The target is the ribonuclease VapC.

Target sequence: MFLLDTNVVSAARKRQPAVTKWLADRERGDLSLSVVTLGEIARGIHMKQRHDPTTANHLAVWLQMLRHDYGNRILGIDERIAIEWGRIAALRTRGVPDGLIAATAAVHGLTIVTRNVADFEDTGLAIVNPWAD

Starting minibinder: SAVEALKAEFAKPNPDPKVLAKALKELDETGEGGRIFSRELLEDMIKYFKSLNSDDPEDKKELVEAVRKMLAQQ

Computed backbone of the complex, before any changes:
């Protein structure tokens, strides 16, 4: 059971070979997203809106496709995740999105899939990097 | 044209997923949609609408609105 980091989801949209190959061996029911990933994508869309509206509109459609494809496999932040985030945030300084993704994985017993292993290696969580062979 | 068929269906209050999938597939096959949608996005939309089992307009409302915005820029 896997929780995809935002960089993996973005690479999948672009059909990057390492991520495409890794995903080909997985059942869709084994893949989850955090609501934080949706928020990061939405932020990126809004940052592009003024200066690159064509790309922002493509990303907006893609965001809706993600919401429909994953459905109930998009994991919210509840009390347990918020408390676990407090523990993870005390380990070292990191961005709030990464901390919340790590807390989500910890509470749900999920393996984090990410390009940036260093962002999570102090958490004690299981980590997979599709780009590493 | 496949573009005109797609625009017409997306303009409806409750677009038919099967009509959308057919128009999107024709757009992909002719190459006509390359200036509107990336090939990856077009593939994903075709798969989604082919598999959609709900006629509830709320289930697809936000996606339809996002696609309308893209089509309006053409």
């Amino acid at each position: 059971m896997f929780l995809l980091d935002t960089n993996v989801v973005s690479a999948a949209r672009k059909r990057q070979p390492a991520v495409t190959k890794w995903l080909a061996d997985r059942e869709r029911g084994d893949l989850s997203l955090s609501v934080v990933t949706l928020g990061e994508i939405a932020r990126g869309i809004h940052m592009k809106q003024r200066h690159d509206p064509t790309t922002a509109n493509h990303l907006a459609v893609w965001l809706q496709m993600l919401r429909h494809d994953y459905g109930n496999r998009i994991l919210g932040i509840d009390e347990r995740i918020a408390i676990e985030w407090g523990r993870i945030a005390a380990l070292r300084t990191r961005g709030v999105p990464d901390g919340l993704i790590a807390a989500t994985a910890a509470v749900h017993g999920l393996t984090i899939v990410t390009r940036n292993v260093a962002d999570f290696e102090d958490t004690g969580l299981a980590i997979v990097n599709p780009w590493a062979d | 044209s496949a573009v005109e068929a797609l625009k017409a269906e997306f303009a409806k209050p409750n677009p038919d997923p099967k009509v959308l999938a057919k128009a999107l597939k024709e757009l992909d096959e002719t190459g006509e949609g390359g200036r509107i949608f990336s090939r990856e996005l077009l593939e994903d939309m075709i798969k989604y609408f082919k598999s959609l089992n709900s006629d509830d307009p709320e289930d697809k409302k936000e996606l339809v609105e996002a696609v309308r915005k893209m089509l309006a820029q053409q």

Every structure and change in binding described here is a computer prediction, and none has been measured in an experiment.

Q: What happens with L41E/K60F, which mutates helices 4 and 5 of the binder?

A: The design ranks lower than the starting sequence, which remains the template, the best design so far. Binder Leu41 nestles against target His58, Val61, Trp62 and Met65, while binder Lys60 only grazes target His68. The mutant has no reliable placement on VapC. Putting a charge into a largely hydrophobic patch is a likely cause, although the two mutations are not tested separately.

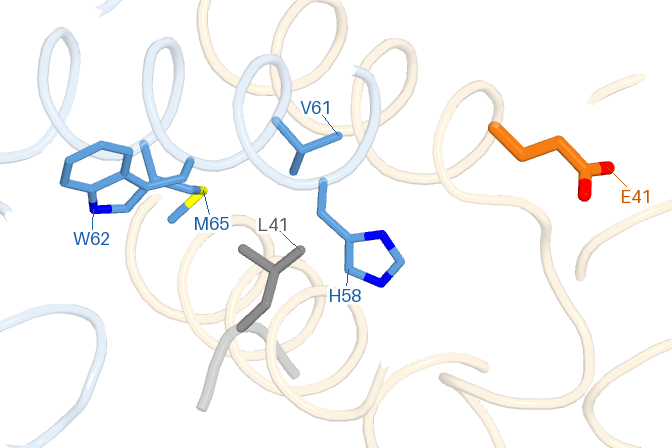
L41E overlaid on the template's pose, with the old side chain in gray, the new one in orange, and target His58, Val61, Trp62 and Met65 in blue. Only one of the repeated predictions is pictured each time, with dashes for its possible hydrogen bonds; the text counts only contacts that most of the models share.

Q: How does the binder respond to I36L/M45N?

A: It is predicted to bind more weakly. In the template, Ile36 on helix 3 makes a backbone hydrogen bond to target His58, and Met45 on helix 4 rests on target Val61 and Met65. The new contacts are uncertain, but a short, polar asparagine probably covers that greasy pair less well than methionine.

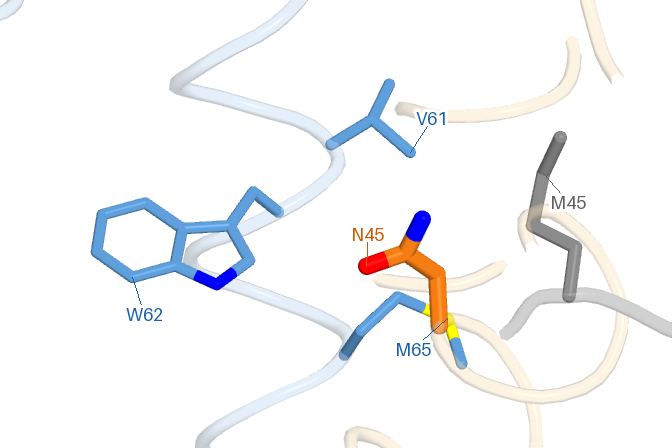
M45N overlaid on the template's pose, beside target Val61, Trp62 and Met65.

Q: What about L41Q/A66L?

A: This pair is predicted to destabilize the complex, and no clear binding mode emerges. Glutamine is neutral, but still brings a polar group to the patch that binder Leu41 covers. On helix 5, leucine may also crowd target Val61, where the binder's small Ala66 sits.

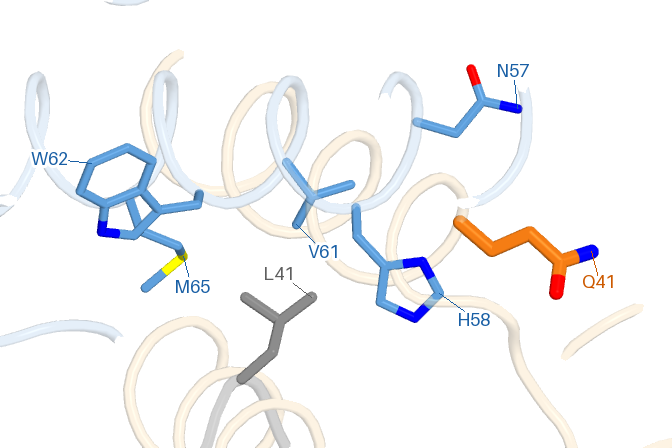
L41Q in the template's pose, with target His58, Val61, Trp62 and Met65.

Q: Where does L41K/K69T land?

A: It ranks below the template, without a dependable pose. Binder Leu41 gives way to a positive charge, and Lys69, which leans on target Asn57 from helix 5, becomes a shorter threonine. The cost of pulling lysine's charge out of water at position 41 is a plausible explanation.

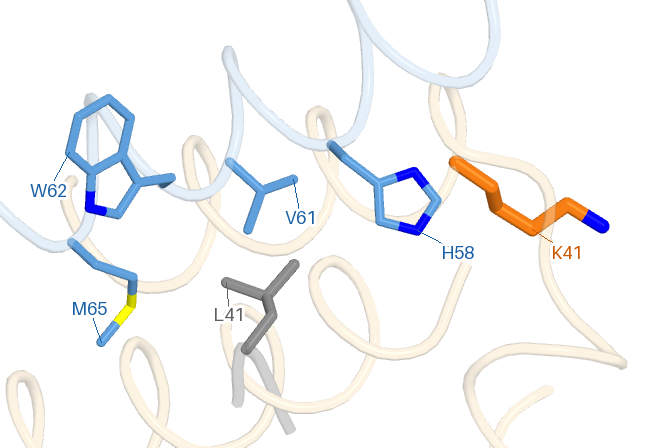
L41K superimposed on the template, facing target His58, Val61, Trp62 and Met65.

Q: What do two aromatic rings on helix 5, L63F/A66Y, do?

A: Predicted binding weakens. The template's Leu63 lies against target Val61, Gln64 and Met65, and its Ala66 also meets Val61. Larger rings may not fit between the helices, though the mutant's position is too uncertain to confirm a clash.

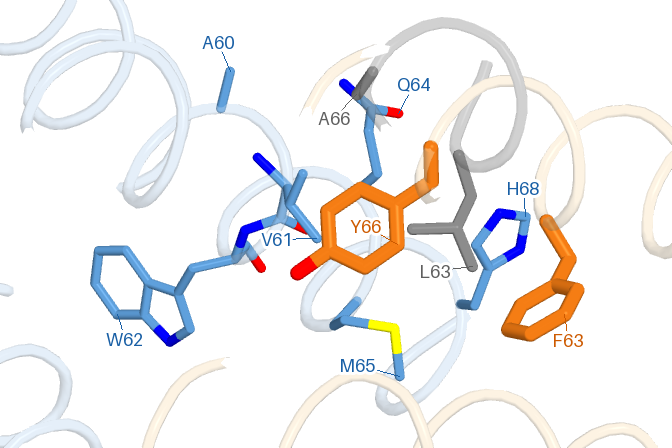
L63F/A66Y overlaid on the template's pose, near target Val61, Gln64 and Met65.

Q: How does Y48F/K69A compare?

A: It ranks about the same, so the template stays. On helix 4, binder Phe48 keeps tyrosine's contact with target His68 and adds target Met65. Meanwhile, binder Ala69 hardly reaches target Asn57, and binder Leu41 loses touch with target Trp62. Either the tyrosine hydroxyl and the lysine matter little, or gains and losses cancel.

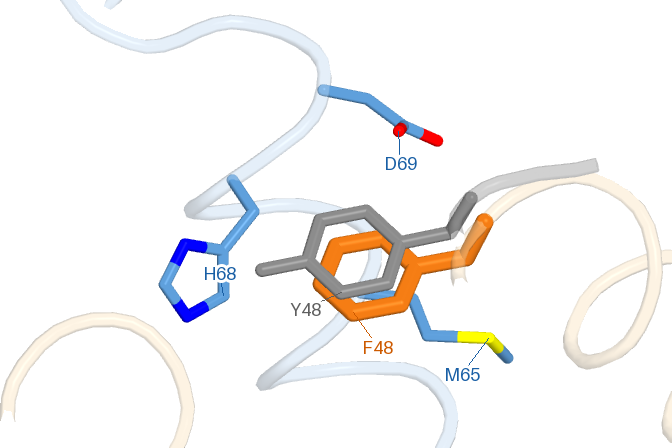
Y48F beside target Met65, His68 and Asp69.

Q: What comes of L41M/L63S?

A: The design ranks lower and cannot be placed with confidence. Methionine keeps binder position 41 hydrophobic, but differs from leucine in shape and flexibility. Serine at binder position 63 removes much of a side chain that covers target Val61, Gln64 and Met65. Either mutation could be responsible.

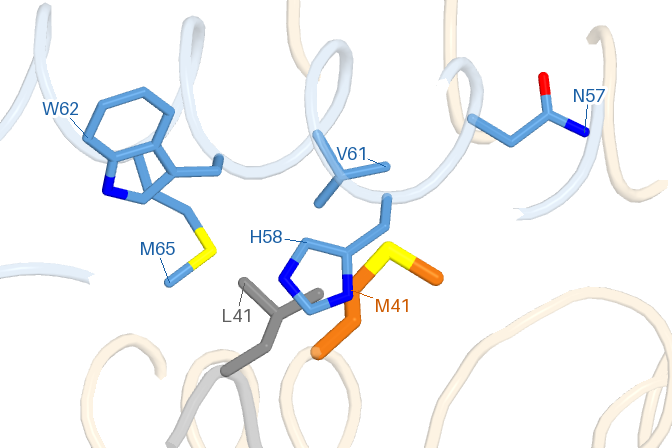
L41M with target Asn57, His58, Val61, Trp62 and Met65.

Q: And Y48Q/E62A?

A: The complex is predicted to be less stable, and its geometry is unresolved. The binder gives up the Tyr48 ring against target His68, along with Glu62 on helix 5, which touches target Gln64 and forms a salt bridge with target Arg67. Lost packing and lost charge pairing may both contribute.

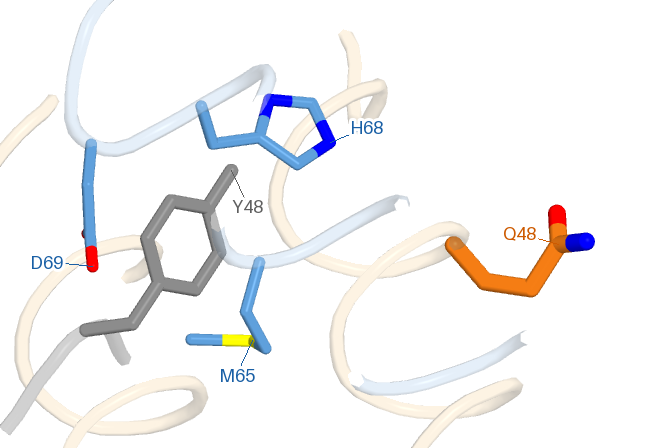
Y48Q in the template's pose, near target Met65, His68 and Asp69.

Q: What is the effect of F37Y/A66G?

A: Binding is expected to be weaker, with no convincing pose. The binder's loop residue Phe37 only brushes target His58, and its Ala66 sits on target Val61. Glycine removes that methyl contact and tends to loosen helices, but the added hydroxyl at position 37 could also play a part.

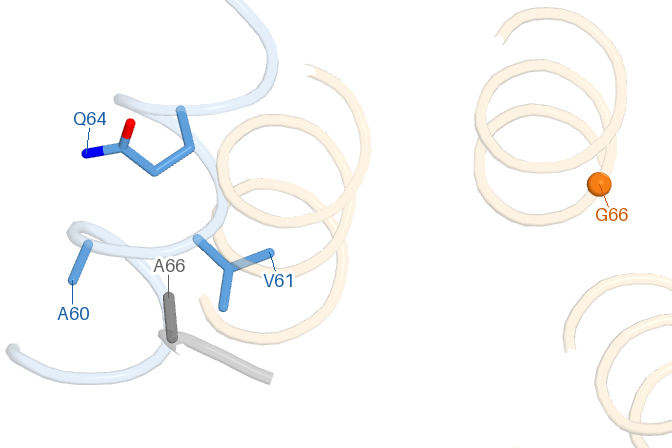
A66G superimposed on the template, with target Ala60, Val61 and Gln64.

Q: How does D59I/M70V, both on helix 5, fare?

A: It is predicted to bind far more tightly and becomes the new template. Previously, binder Asp59 makes a backbone hydrogen bond to target His68, and binder Met70 lies across target Asn57, His58 and Val61. Neither replacement keeps a consistent contact with VapC.

Instead, the binder adopts a different pose, with helix 1 now against the target. The mutations may favor this arrangement over the old one, but their own contacts do not explain the gain, and neither can be credited alone.

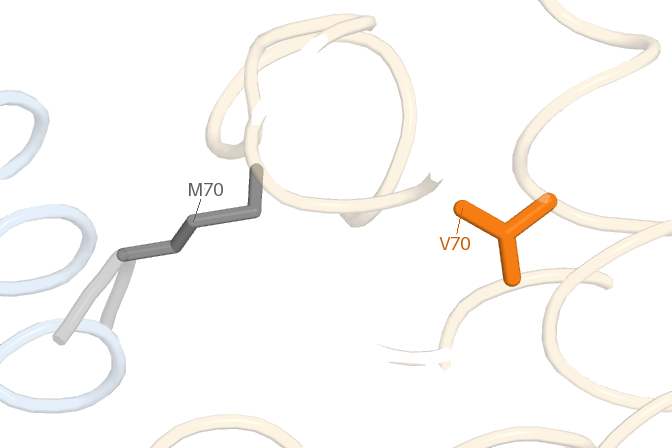
M70V with the old binder laid onto the new pose, and no target residue close enough to draw.

Q: On this template, what does E43K/D55N do?

A: It ranks far lower, and the pose becomes unreliable. Binder Glu43 on helix 4 sits just within reach of target Arg15, while binder Asp55 lies in a loop with no lasting target contact. Lysine puts a positive charge near the arginine, so repulsion is a reasonable suspect.

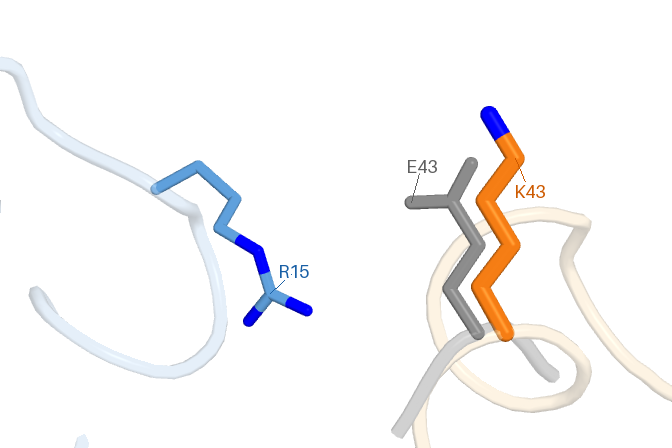
E43K next to target Arg15.

Q: What follows from F10H/A11L on helix 1?

A: Predicted binding is much weaker. The template's Phe10 spreads over target Val61, Gln64, Met65 and His68, with a backbone hydrogen bond to His68. Binder Ala11 makes another to target Arg67. No trustworthy pose remains, perhaps because the smaller, more polar histidine covers this surface poorly, or because leucine needs more room than alanine.

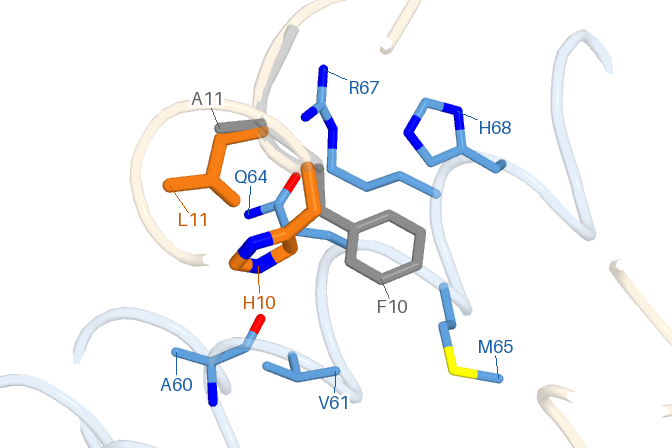
F10H/A11L overlaid on the template's pose, with target Val61, Gln64, Met65, Arg67 and His68.

Q: How about D44Y/M45V, two neighbors on helix 4?

A: They are predicted to destabilize the complex greatly, leaving its arrangement in doubt. Tyrosine cannot replace the salt bridge from binder Asp44 to target Arg15. Valine, shorter and less comfortable in a helix than binder Met45, may also fall short of target Met65.

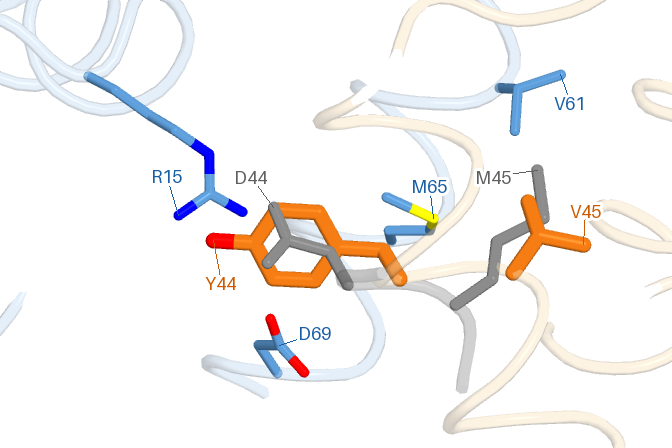
D44Y/M45V with target Arg15, Val61, Met65 and Asp69.

Q: Where does L41N/D44P leave the binder?

A: It ranks lower and settles into another pose. Binder Asn41 hydrogen bonds to the backbone of target His58 and still touches target Val61, but lacks leucine's contacts with target Trp62 and Met65. Binder Pro44 meets Met65 in place of the salt bridge to target Arg15. The new contacts apparently fail to compensate, and proline may distort helix 4.

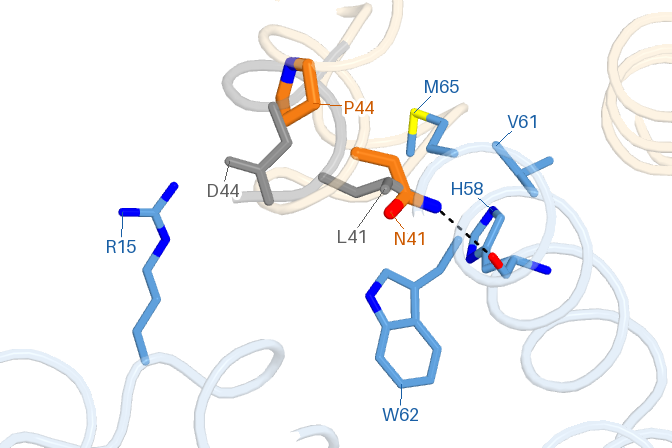
L41N/D44P among target Arg15, His58, Val61, Trp62 and Met65.

Q: What does I36D/E40I bring?

A: This design is predicted to bind more weakly. Binder Asp36 hydrogen bonds to target Thr54 and Asn57, but loses isoleucine's packing and backbone hydrogen bond with target His58. On helix 4, binder Ile40 still touches target Arg15, without the backbone hydrogen bond that Glu40 makes. New polar bonds must compete with water, so they may not repay these losses.

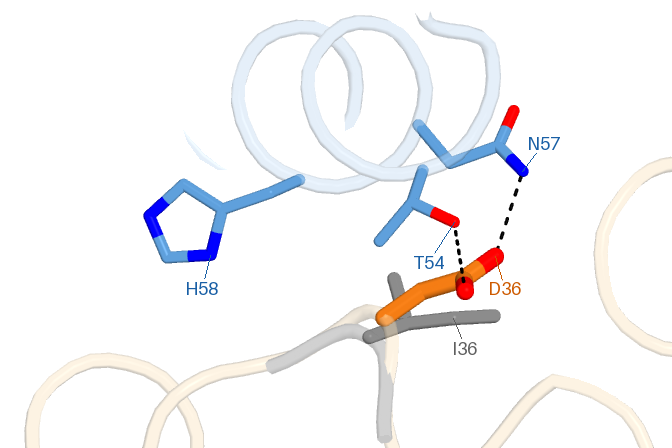
I36D beside target Thr54, Asn57 and His58.

Q: What happens with Y48L/D55S?

A: The pair is predicted to stabilize the complex greatly, and both mutations join the template. Where binder Tyr48 touches target His68, Leu48 contacts target Met65, His68 and Asp69. The binder's Ser55, like the aspartate before it, has no persistent partner on VapC. Elsewhere, binder Glu43 gains a salt bridge with target Arg15, while binder Leu41 slips off target Val61.

A snugger fit for leucine is an appealing explanation, although an indirect effect of serine on the loop cannot be excluded.

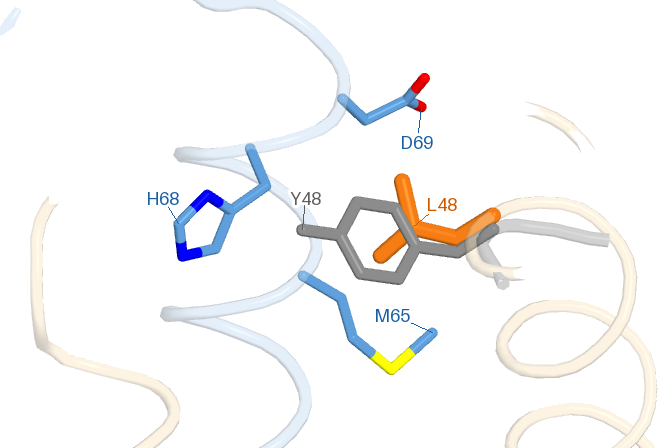
Y48L with target Met65, His68 and Asp69.

Q: What does swapping two acids, E43D/D44E, do?

A: The design ranks far lower, and the template is kept. Both binder residues still form salt bridges with target Arg15, but the pose shifts. On helix 1, Val3 and Lys7 lose their contacts with target Asn57, and Lys7 also leaves target Ala60. In exchange, binder Leu41 regains target Val61, and binder Glu62 and Leu63 meet target Gln64. Side-chain length may therefore help set how the whole binder sits, even when charge is unchanged.

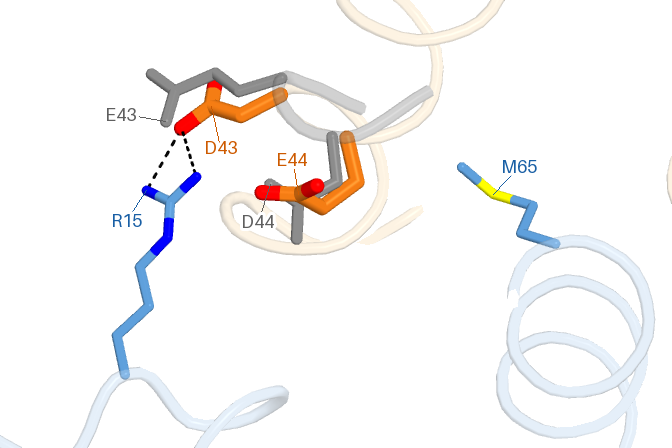
E43D/D44E near target Arg15 and Met65.

The best design overall carries Y48L/D55S/D59I/M70V and ranks far higher than the start, with a confidently predicted interface.

Final sequence: SAVEALKAEFAKPNPDPKVLAKALKELDETGEGGRIFSRELLEDMIKLFKSLNSSDPEIKKELVEAVRKVLAQQ

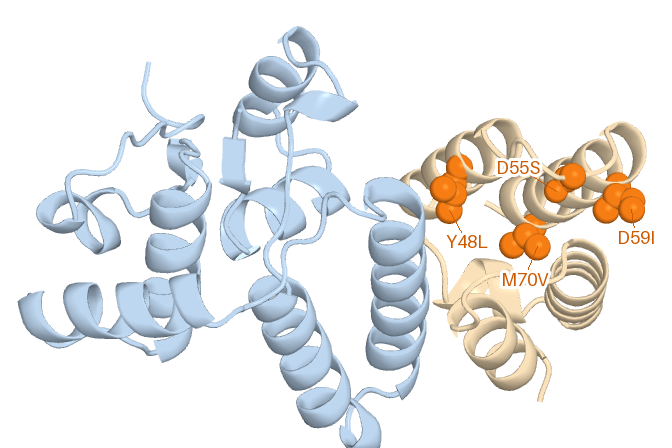
The whole final complex, with the target in pale blue, the binder in pale orange, and side chains that differ from the start as orange spheres.

The predictions favor a binder that covers the VapC helix from Asn57 to Asp69 with mostly hydrophobic side chains. The binder's aromatic Phe10 lies over target Val61, Gln64, Met65 and His68, and its Leu41 meets target His58, Trp62 and Met65. Binder Ile36 and Phe37 gather around target His58, and binder Met45 and Leu48 around target Met65. At the edges, the favored arrangement has binder Lys7 hydrogen bonding to target Asn57, and the binder's acidic Glu40, Glu43 and Asp44 surrounding target Arg15. Binder positions 55, 59 and 70 need no direct contact in this pose.

The predictions disfavor designs with polar or charged residues at binder positions 10, 36, 41, 45 or 48, a positive charge at 43, loss of the acid at 44, or the acids at 43 and 44 exchanged. Because every mutation comes with a partner, these preferences are inferences, best supported at position 41, where every design that replaces leucine ranks lower.